Q: The target is a TIGR03618 family F420-dependent PPOX class oxidoreductase from Actinomycetes, and the binder is a nanobody.

Target: MSVEFTAAVASILDAPEFATLATLQPDGQPQLSVVWLARDGDDLLMSTVKGRQKHRNLGRDPRATVLVYPKANPYSYVEVRGTVTMTEEGGRELIDRLNLQYTGGDRYTMDDGSDNVRVVIRLTPSKVIAL

Starting design: QVQLVESGGALVQPGGSLRLSCAASGFTTPIKAVRWYRQAPGKEREWVAGMAVPNGITSYEDSVKGRFTISRDDARNTVYLQMNSLKPEDTAVYYCNVYNNRDYWGQGTQVTVSS

How does this design sit on the target?

A: All structures and binding effects here are predicted computationally rather than measured. Numbering runs sequentially along each chain, without an antibody scheme.

The nanobody covers a target helix end, Leu100 to Thr103, and the following loop, Gly104 to Asp106. Binder Ala33, Arg35 and Tyr99 gather around target Leu100. Target Asp106 forms a salt bridge with Arg35 and a hydrogen bond with binder Tyr37, while binder Trp47 lies against the loop. In the binder's CDR2, Ala52 and Ile57 rest on the helix end, Asn55 and Ser59 hydrogen-bond to its backbone, and Pro54 meets target Pro16. This design is the first template, meaning the best so far, on which edits are made.

Q: What happens with binder Pro54 to Val?

A: Predicted binding is reduced, so the template stays. Both side chains touch target Pro16, and the contacts don't explain the loss.

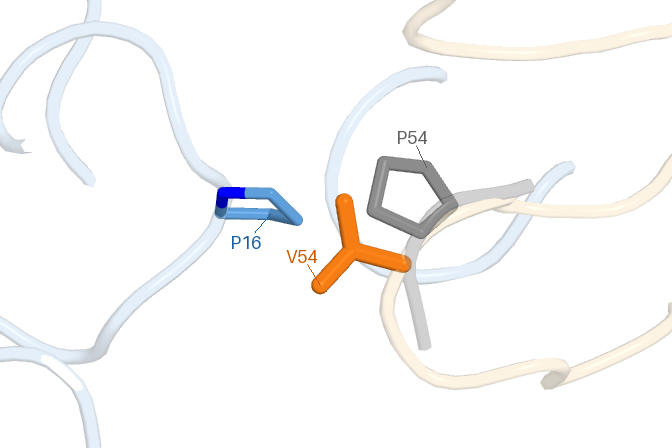
Binder Pro54 to Val beside target Pro16, with the old side chain gray, the new one orange and the target blue. These views use one predicted model apiece and draw its polar contacts as dashes; a bond that most other predictions lack is treated as absent in the text.

Q: And Arg35 to Asn, Gly50 to Leu and Met51 to Arg?

A: Predicted binding is greatly reduced, and no reliable complex emerges. Asparagine cannot keep the salt bridge to target Asp106, and leucine may crowd target Thr103 and Gly104, which Gly50 only grazes. The edits' effects cannot be separated.

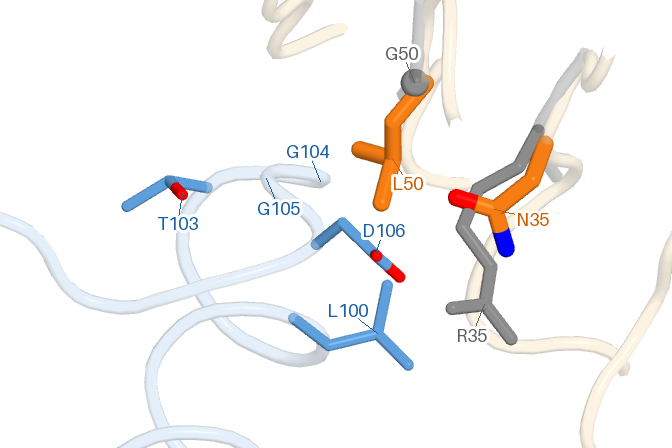
Arg35 to Asn and Gly50 to Leu, overlaid on the template's pose near target Leu100 and Thr103 to Asp106.

Q: What about Ala52 to Ser, Pro54 to Val and binder Asn101 to Gly?

A: This design has reduced predicted binding. Ser52 keeps alanine's contacts with target Tyr102 and Thr103 and adds a hydrogen bond to the backbone of target Gln101. Val54 still meets target Pro16, and binder position 101 makes no lasting contact either way. Despite the added bond, the template is retained.

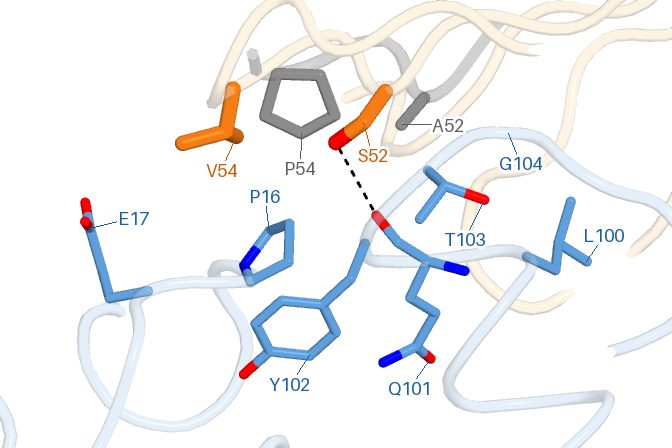
Ala52 to Ser and Pro54 to Val, with target Pro16, Glu17 and Leu100 to Gly104.

Q: How do Gly50 to Leu, Ala52 to Lys and Pro54 to Val fare?

A: They sharply reduce predicted binding, leaving the nanobody's placement uncertain. Two small residues facing target Thr103 become large, so crowding is plausible, though neither is isolated here.

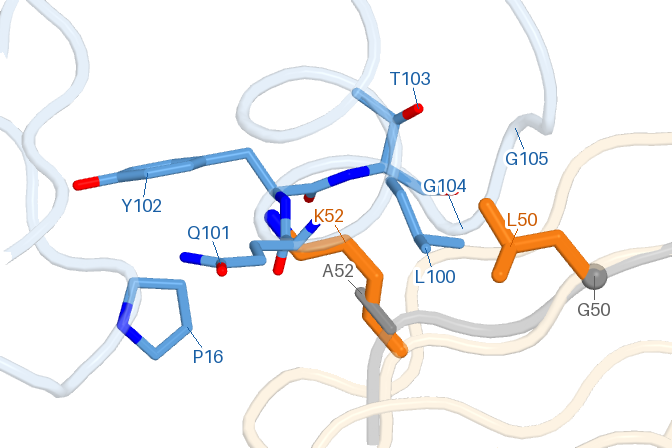
Ala52 to Lys and Gly50 to Leu, overlaid on the template's pose near target Pro16 and Leu100 to Gly105.

Q: And Ala52 to Gly, Pro54 to Phe and Tyr99 to Trp?

A: Predicted binding is improved, and this design becomes the template. Gly52 gives up alanine's packing on the helix end, Phe54 reaches target Ala15 as well as Pro16, and Trp99 keeps target Leu100 but loses Gln101. Binder Ala33 eases off target Leu100. Meanwhile, binder Met51 gains a backbone-to-backbone hydrogen bond with target Thr103, and binder Arg35 and Trp47 engage target Gly104. Removing a methyl group may let the backbones settle together, but no single edit can take the credit.

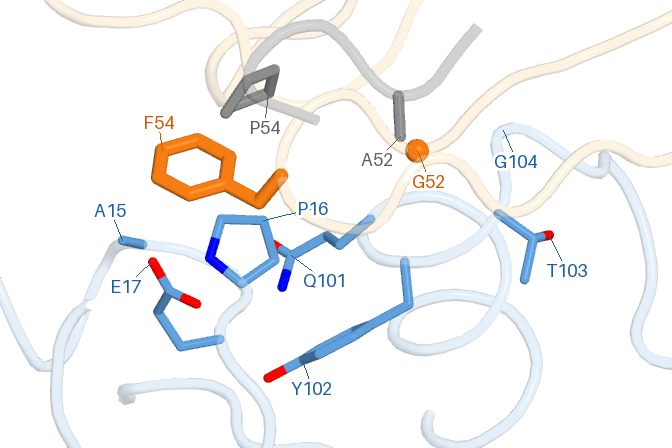
Ala52 to Gly and Pro54 to Phe, with target Ala15 to Glu17 and Gln101 to Gly104.

Q: What comes of Ala33 to Phe, Gly52 to Ile and Phe54 to Leu?

A: Predicted binding is much reduced, with no dependable pose. Ala33 and Gly52 only brush the target around Gln101 and Gly104, but light contact need not mean spare room, and the larger replacements may not fit.

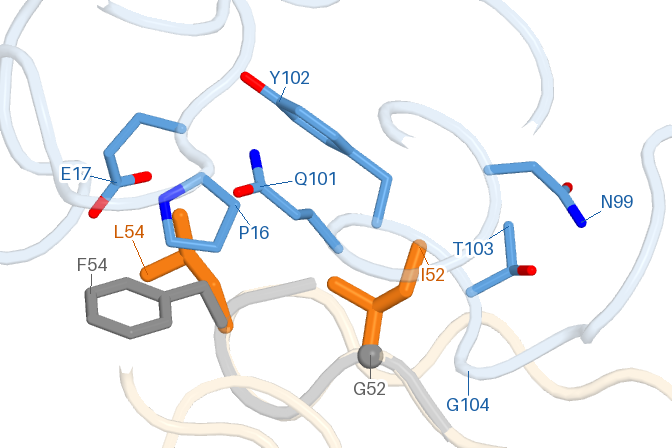
Gly52 to Ile and Phe54 to Leu, overlaid on the template's pose near target Pro16, Glu17 and Gln101 to Gly104.

Q: What about Arg35 to Tyr, Gly52 to Ser and Ser59 to Asn?

A: Together they greatly reduce predicted binding, and the complex is unresolved. Tyrosine lacks the charge that pairs with target Asp106, while the other edits may disturb the fit around target Thr103, whose backbone Ser59 bonds to.

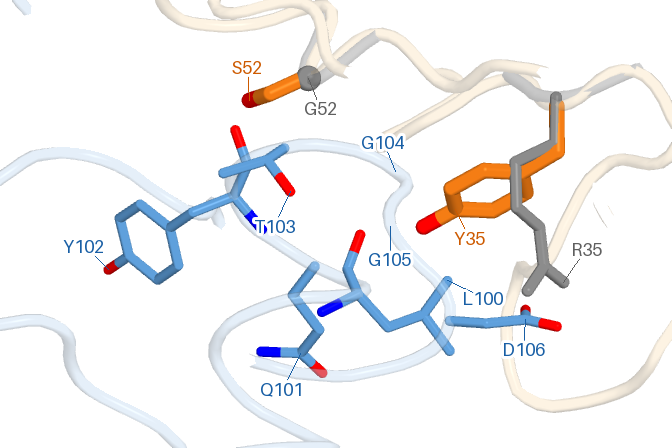
Arg35 to Tyr and Gly52 to Ser, overlaid on the template's pose near target Leu100 to Asp106.

Q: And Ile57 to Val?

A: Predicted binding is reduced. Isoleucine spans target Phe18 and Thr103, whereas valine, a carbon shorter, keeps only Thr103. Binder Ala33 regains target Leu100, but the lost reach appears to matter more, and Ile57 stays.

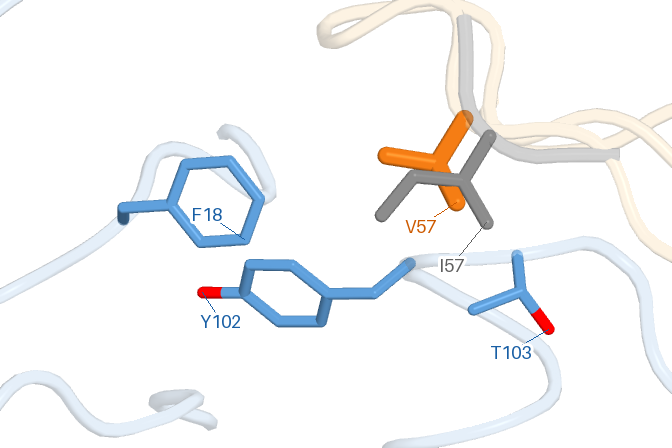
Ile57 to Val, with target Phe18, Tyr102 and Thr103.

Q: What does Arg35 to Gln do?

A: It strongly reduces predicted binding. Glutamine still touches target Leu100 but loses Gly104 and the salt bridge to Asp106. The nanobody shifts, breaking the hydrogen bonds from its Trp47 and Met51 to the target backbone. A new salt bridge between binder Lys32 and target Asp14 doesn't compensate, suggesting that arginine anchors the pose.

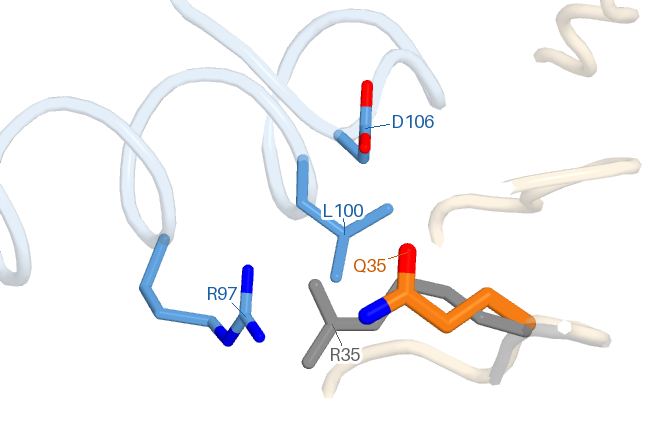
Arg35 to Gln, with the old binder overlaid on the new pose near target Arg97, Leu100 and Asp106.

Q: How about Gly52 to Leu?

A: Predicted binding is greatly reduced, and no convincing pose remains. Glycine skims target Gln101 to Gly104, and this lone edit suggests there is no room for a bulky side chain.

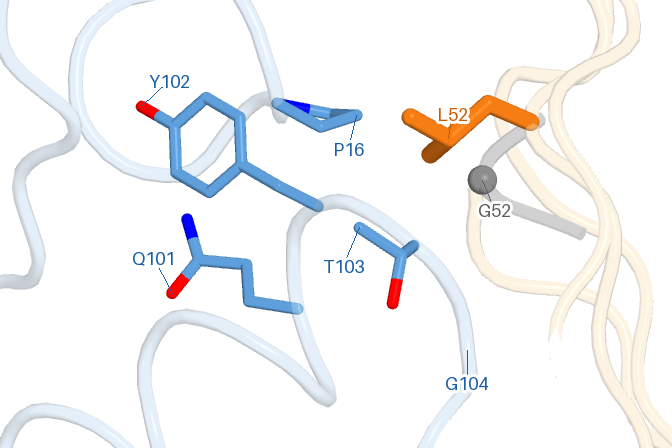
Gly52 to Leu, with target Pro16 and Gln101 to Gly104.

Q: And Phe54 to Val?

A: This improves predicted binding, so Val54 enters the template. Phenylalanine lies on target Ala15 and Pro16, whereas valine lies on Pro16 and Glu17, and binder Ser59 gains a hydrogen bond to the backbone of target Gly105. Valine loses to proline in the starting design, but here it replaces a different residue, in a binder carrying Gly52 and Trp99. Either difference could account for the contrast.

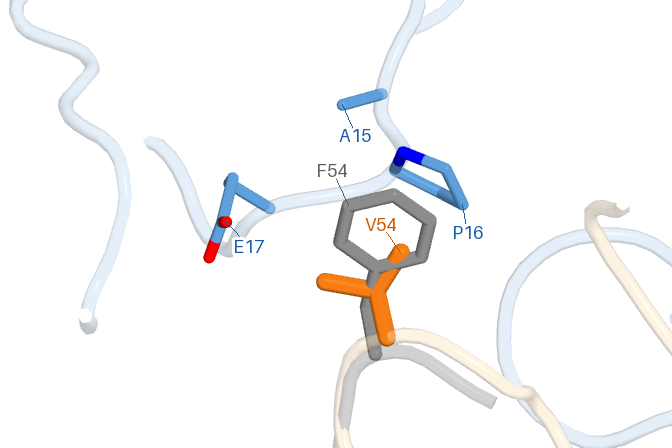
Phe54 to Val, with target Ala15, Pro16 and Glu17.

Q: What follows from Asn55 to Val?

A: Predicted binding is improved, and the edit is carried forward. In the template, Asn55 now hydrogen-bonds to the backbone of target Pro16 and touches Phe18. Valine trades that bond for packing against target Glu17, Phe18 and Tyr102, while binder Val54 picks up target Ala15. A nonpolar side chain probably suits those aromatic neighbours better.

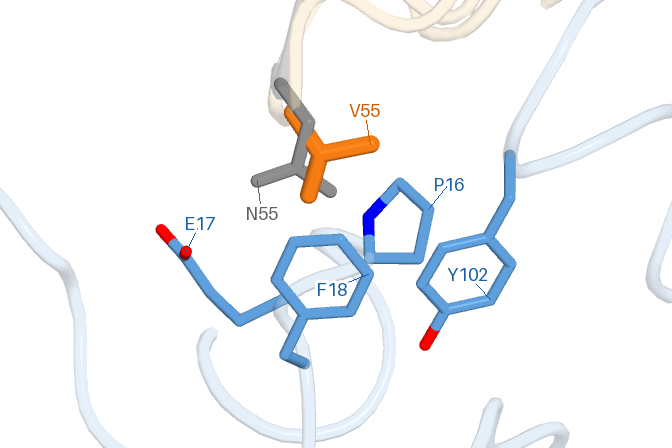
Asn55 to Val, with target Pro16, Glu17, Phe18 and Tyr102.

Q: What about Ala33 to Asp, Gly50 to Thr and Thr58 to Trp?

A: Predicted binding is sharply reduced, without a trustworthy pose. All three original residues sit lightly against the target's helix end. Added bulk, or a charge beside target Leu100, could be responsible.

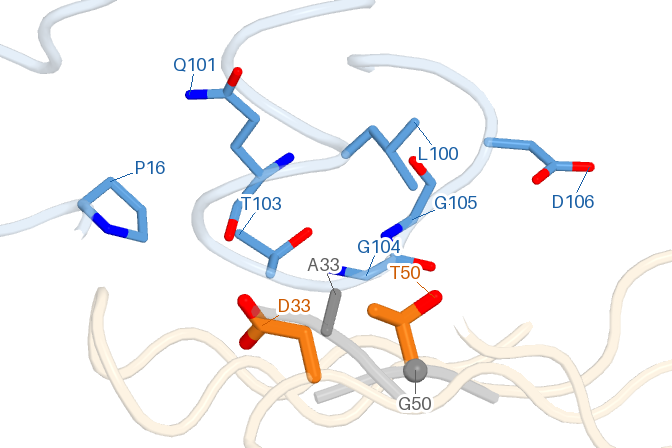
Ala33 to Asp and Gly50 to Thr, overlaid on the template's pose near target Leu100, Gln101 and Thr103 to Asp106.

Q: And Arg35 to His?

A: The design shows greatly reduced predicted binding and cannot be placed reliably. Histidine is shorter and mostly neutral, so it probably cannot lie along target Leu100 and Gly104 and pair with Asp106 as arginine does.

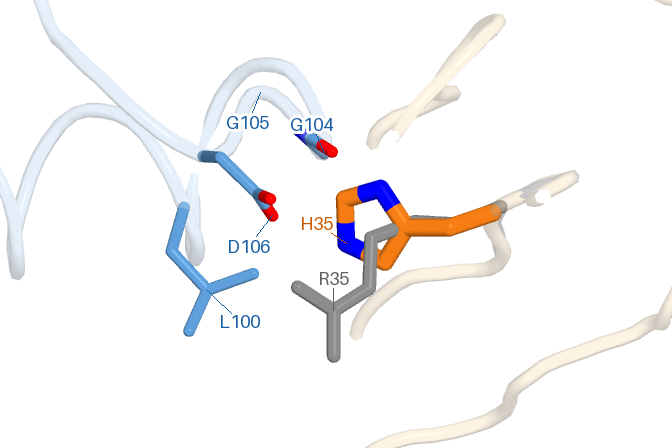
Arg35 to His, overlaid on the template's pose near target Leu100 and Gly104 to Asp106.

Q: How does Gly50 to Pro fare?

A: Predicted binding is much reduced, and the pose is uncertain. Glycine lies just against target Thr103 and Gly104. Proline adds bulk and restricts the backbone, and either might spoil that approach.

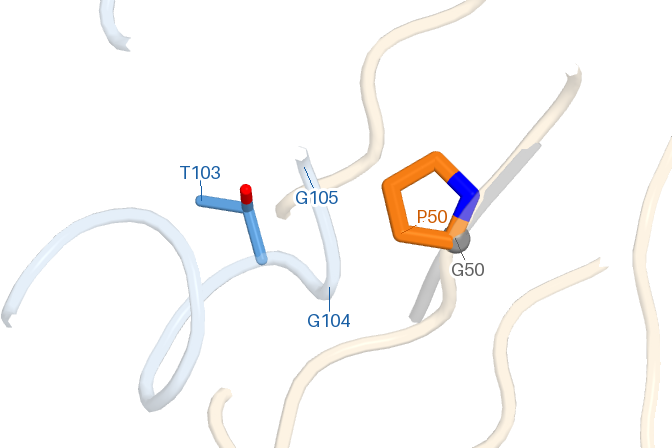
Gly50 to Pro, overlaid on the template's pose near target Thr103, Gly104 and Gly105.

Q: What about Val34 to Arg?

A: It greatly reduces predicted binding, with no settled complex. Valine hardly contacts target Gly104, so the interface explains little. This position usually points into a nanobody's core, where a long, charged side chain could disrupt the fold.

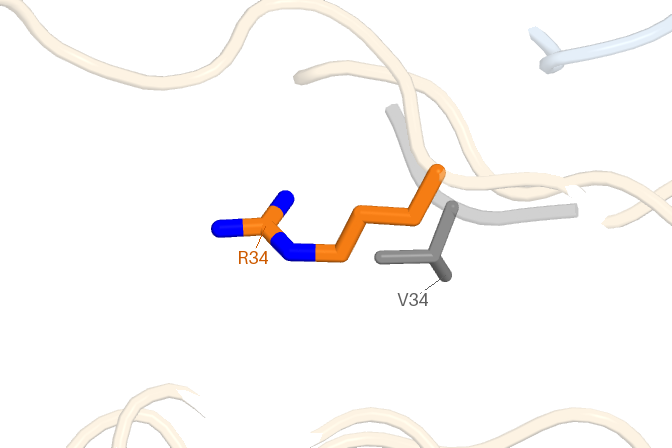
Val34 to Arg, with no target residue close enough to be drawn.

Q: And Val55 to Pro, Thr58 to Leu and Ser59 to Tyr?

A: Predicted binding is strongly reduced, again without a reliable pose. Both Val55's packing on target Phe18 and Tyr102 and Ser59's hydrogen bonds to target Thr103 and Gly105 are at risk, but no edit can be singled out.

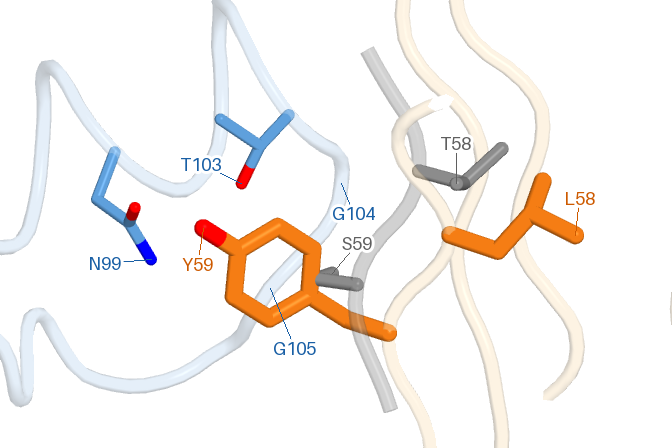
Ser59 to Tyr and Thr58 to Leu, with target Asn99 and Thr103 to Gly105.

Q: What happens with Gly50 to Ser, Ile57 to Leu and Ser59 to Ala?

A: Predicted binding is greatly reduced. Ala59 loses the hydrogen bonds to the backbone of target Thr103 and Gly105, and Ser50 takes them over. Leu57 keeps isoleucine's contacts and adds target Trp36 and Tyr102. However, binder Arg35 comes away from target Leu100 and Gly104, and binder Lys32 loses a hydrogen bond to the backbone of target Asp14. The new contacts may come at the expense of more valuable ones.

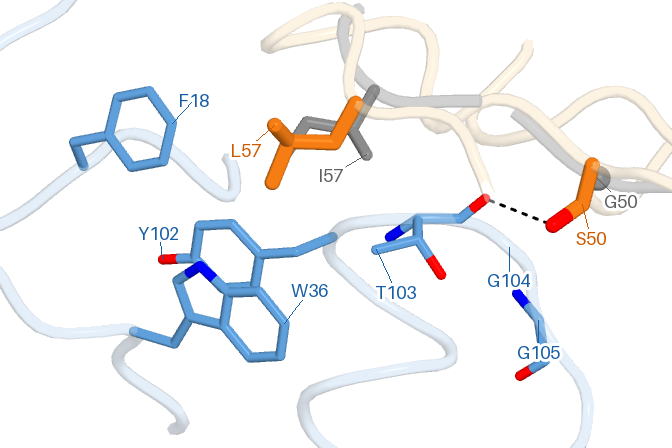
Ile57 to Leu and Gly50 to Ser, with target Phe18, Trp36 and Tyr102 to Gly105.

Q: Which design is best overall?

A: It is the template carrying Ala52 to Gly, Pro54 to Val, Asn55 to Val and Tyr99 to Trp. Its predicted binding is greatly improved over the start, and its interface is modelled with confidence.

Final design: QVQLVESGGALVQPGGSLRLSCAASGFTTPIKAVRWYRQAPGKEREWVAGMGVVVGITSYEDSVKGRFTISRDDARNTVYLQMNSLKPEDTAVYYCNVWNNRDYWGQGTQVTVSS

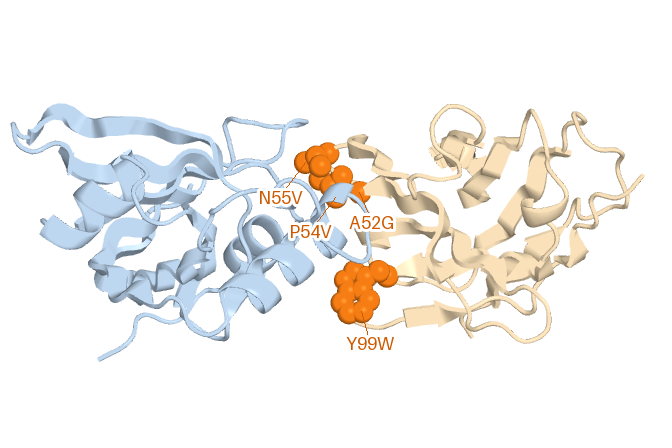
The whole final complex, with the target pale blue, the binder pale orange and side chains that differ from the start as orange spheres.

Q: What does this target want from a binder?

A: The predictions favor a long, positive side chain at binder position 35, where arginine lies on target Leu100 and pairs with Asp106. Binder Tyr37 and Trp47 support it along the target loop, and an aromatic residue at binder position 99 also covers target Leu100, though tryptophan's own contribution is not isolated.

They also favor a close approach to the backbone of target Thr103 to Gly105, with glycines at binder positions 50 and 52 and hydrogen bonds from binder Trp47, Ser59 and the Met51 backbone. Beside this, the binder's branched, nonpolar Val54, Val55 and Ile57 cover target Ala15 to Phe18, Tyr102 and Thr103.

The binder edits they disfavor are replacing Arg35, adding bulk at positions 50 or 52, shortening Ile57 and putting arginine at position 34. Extra contacts are no guarantee of better predicted binding, especially when they unsettle Arg35.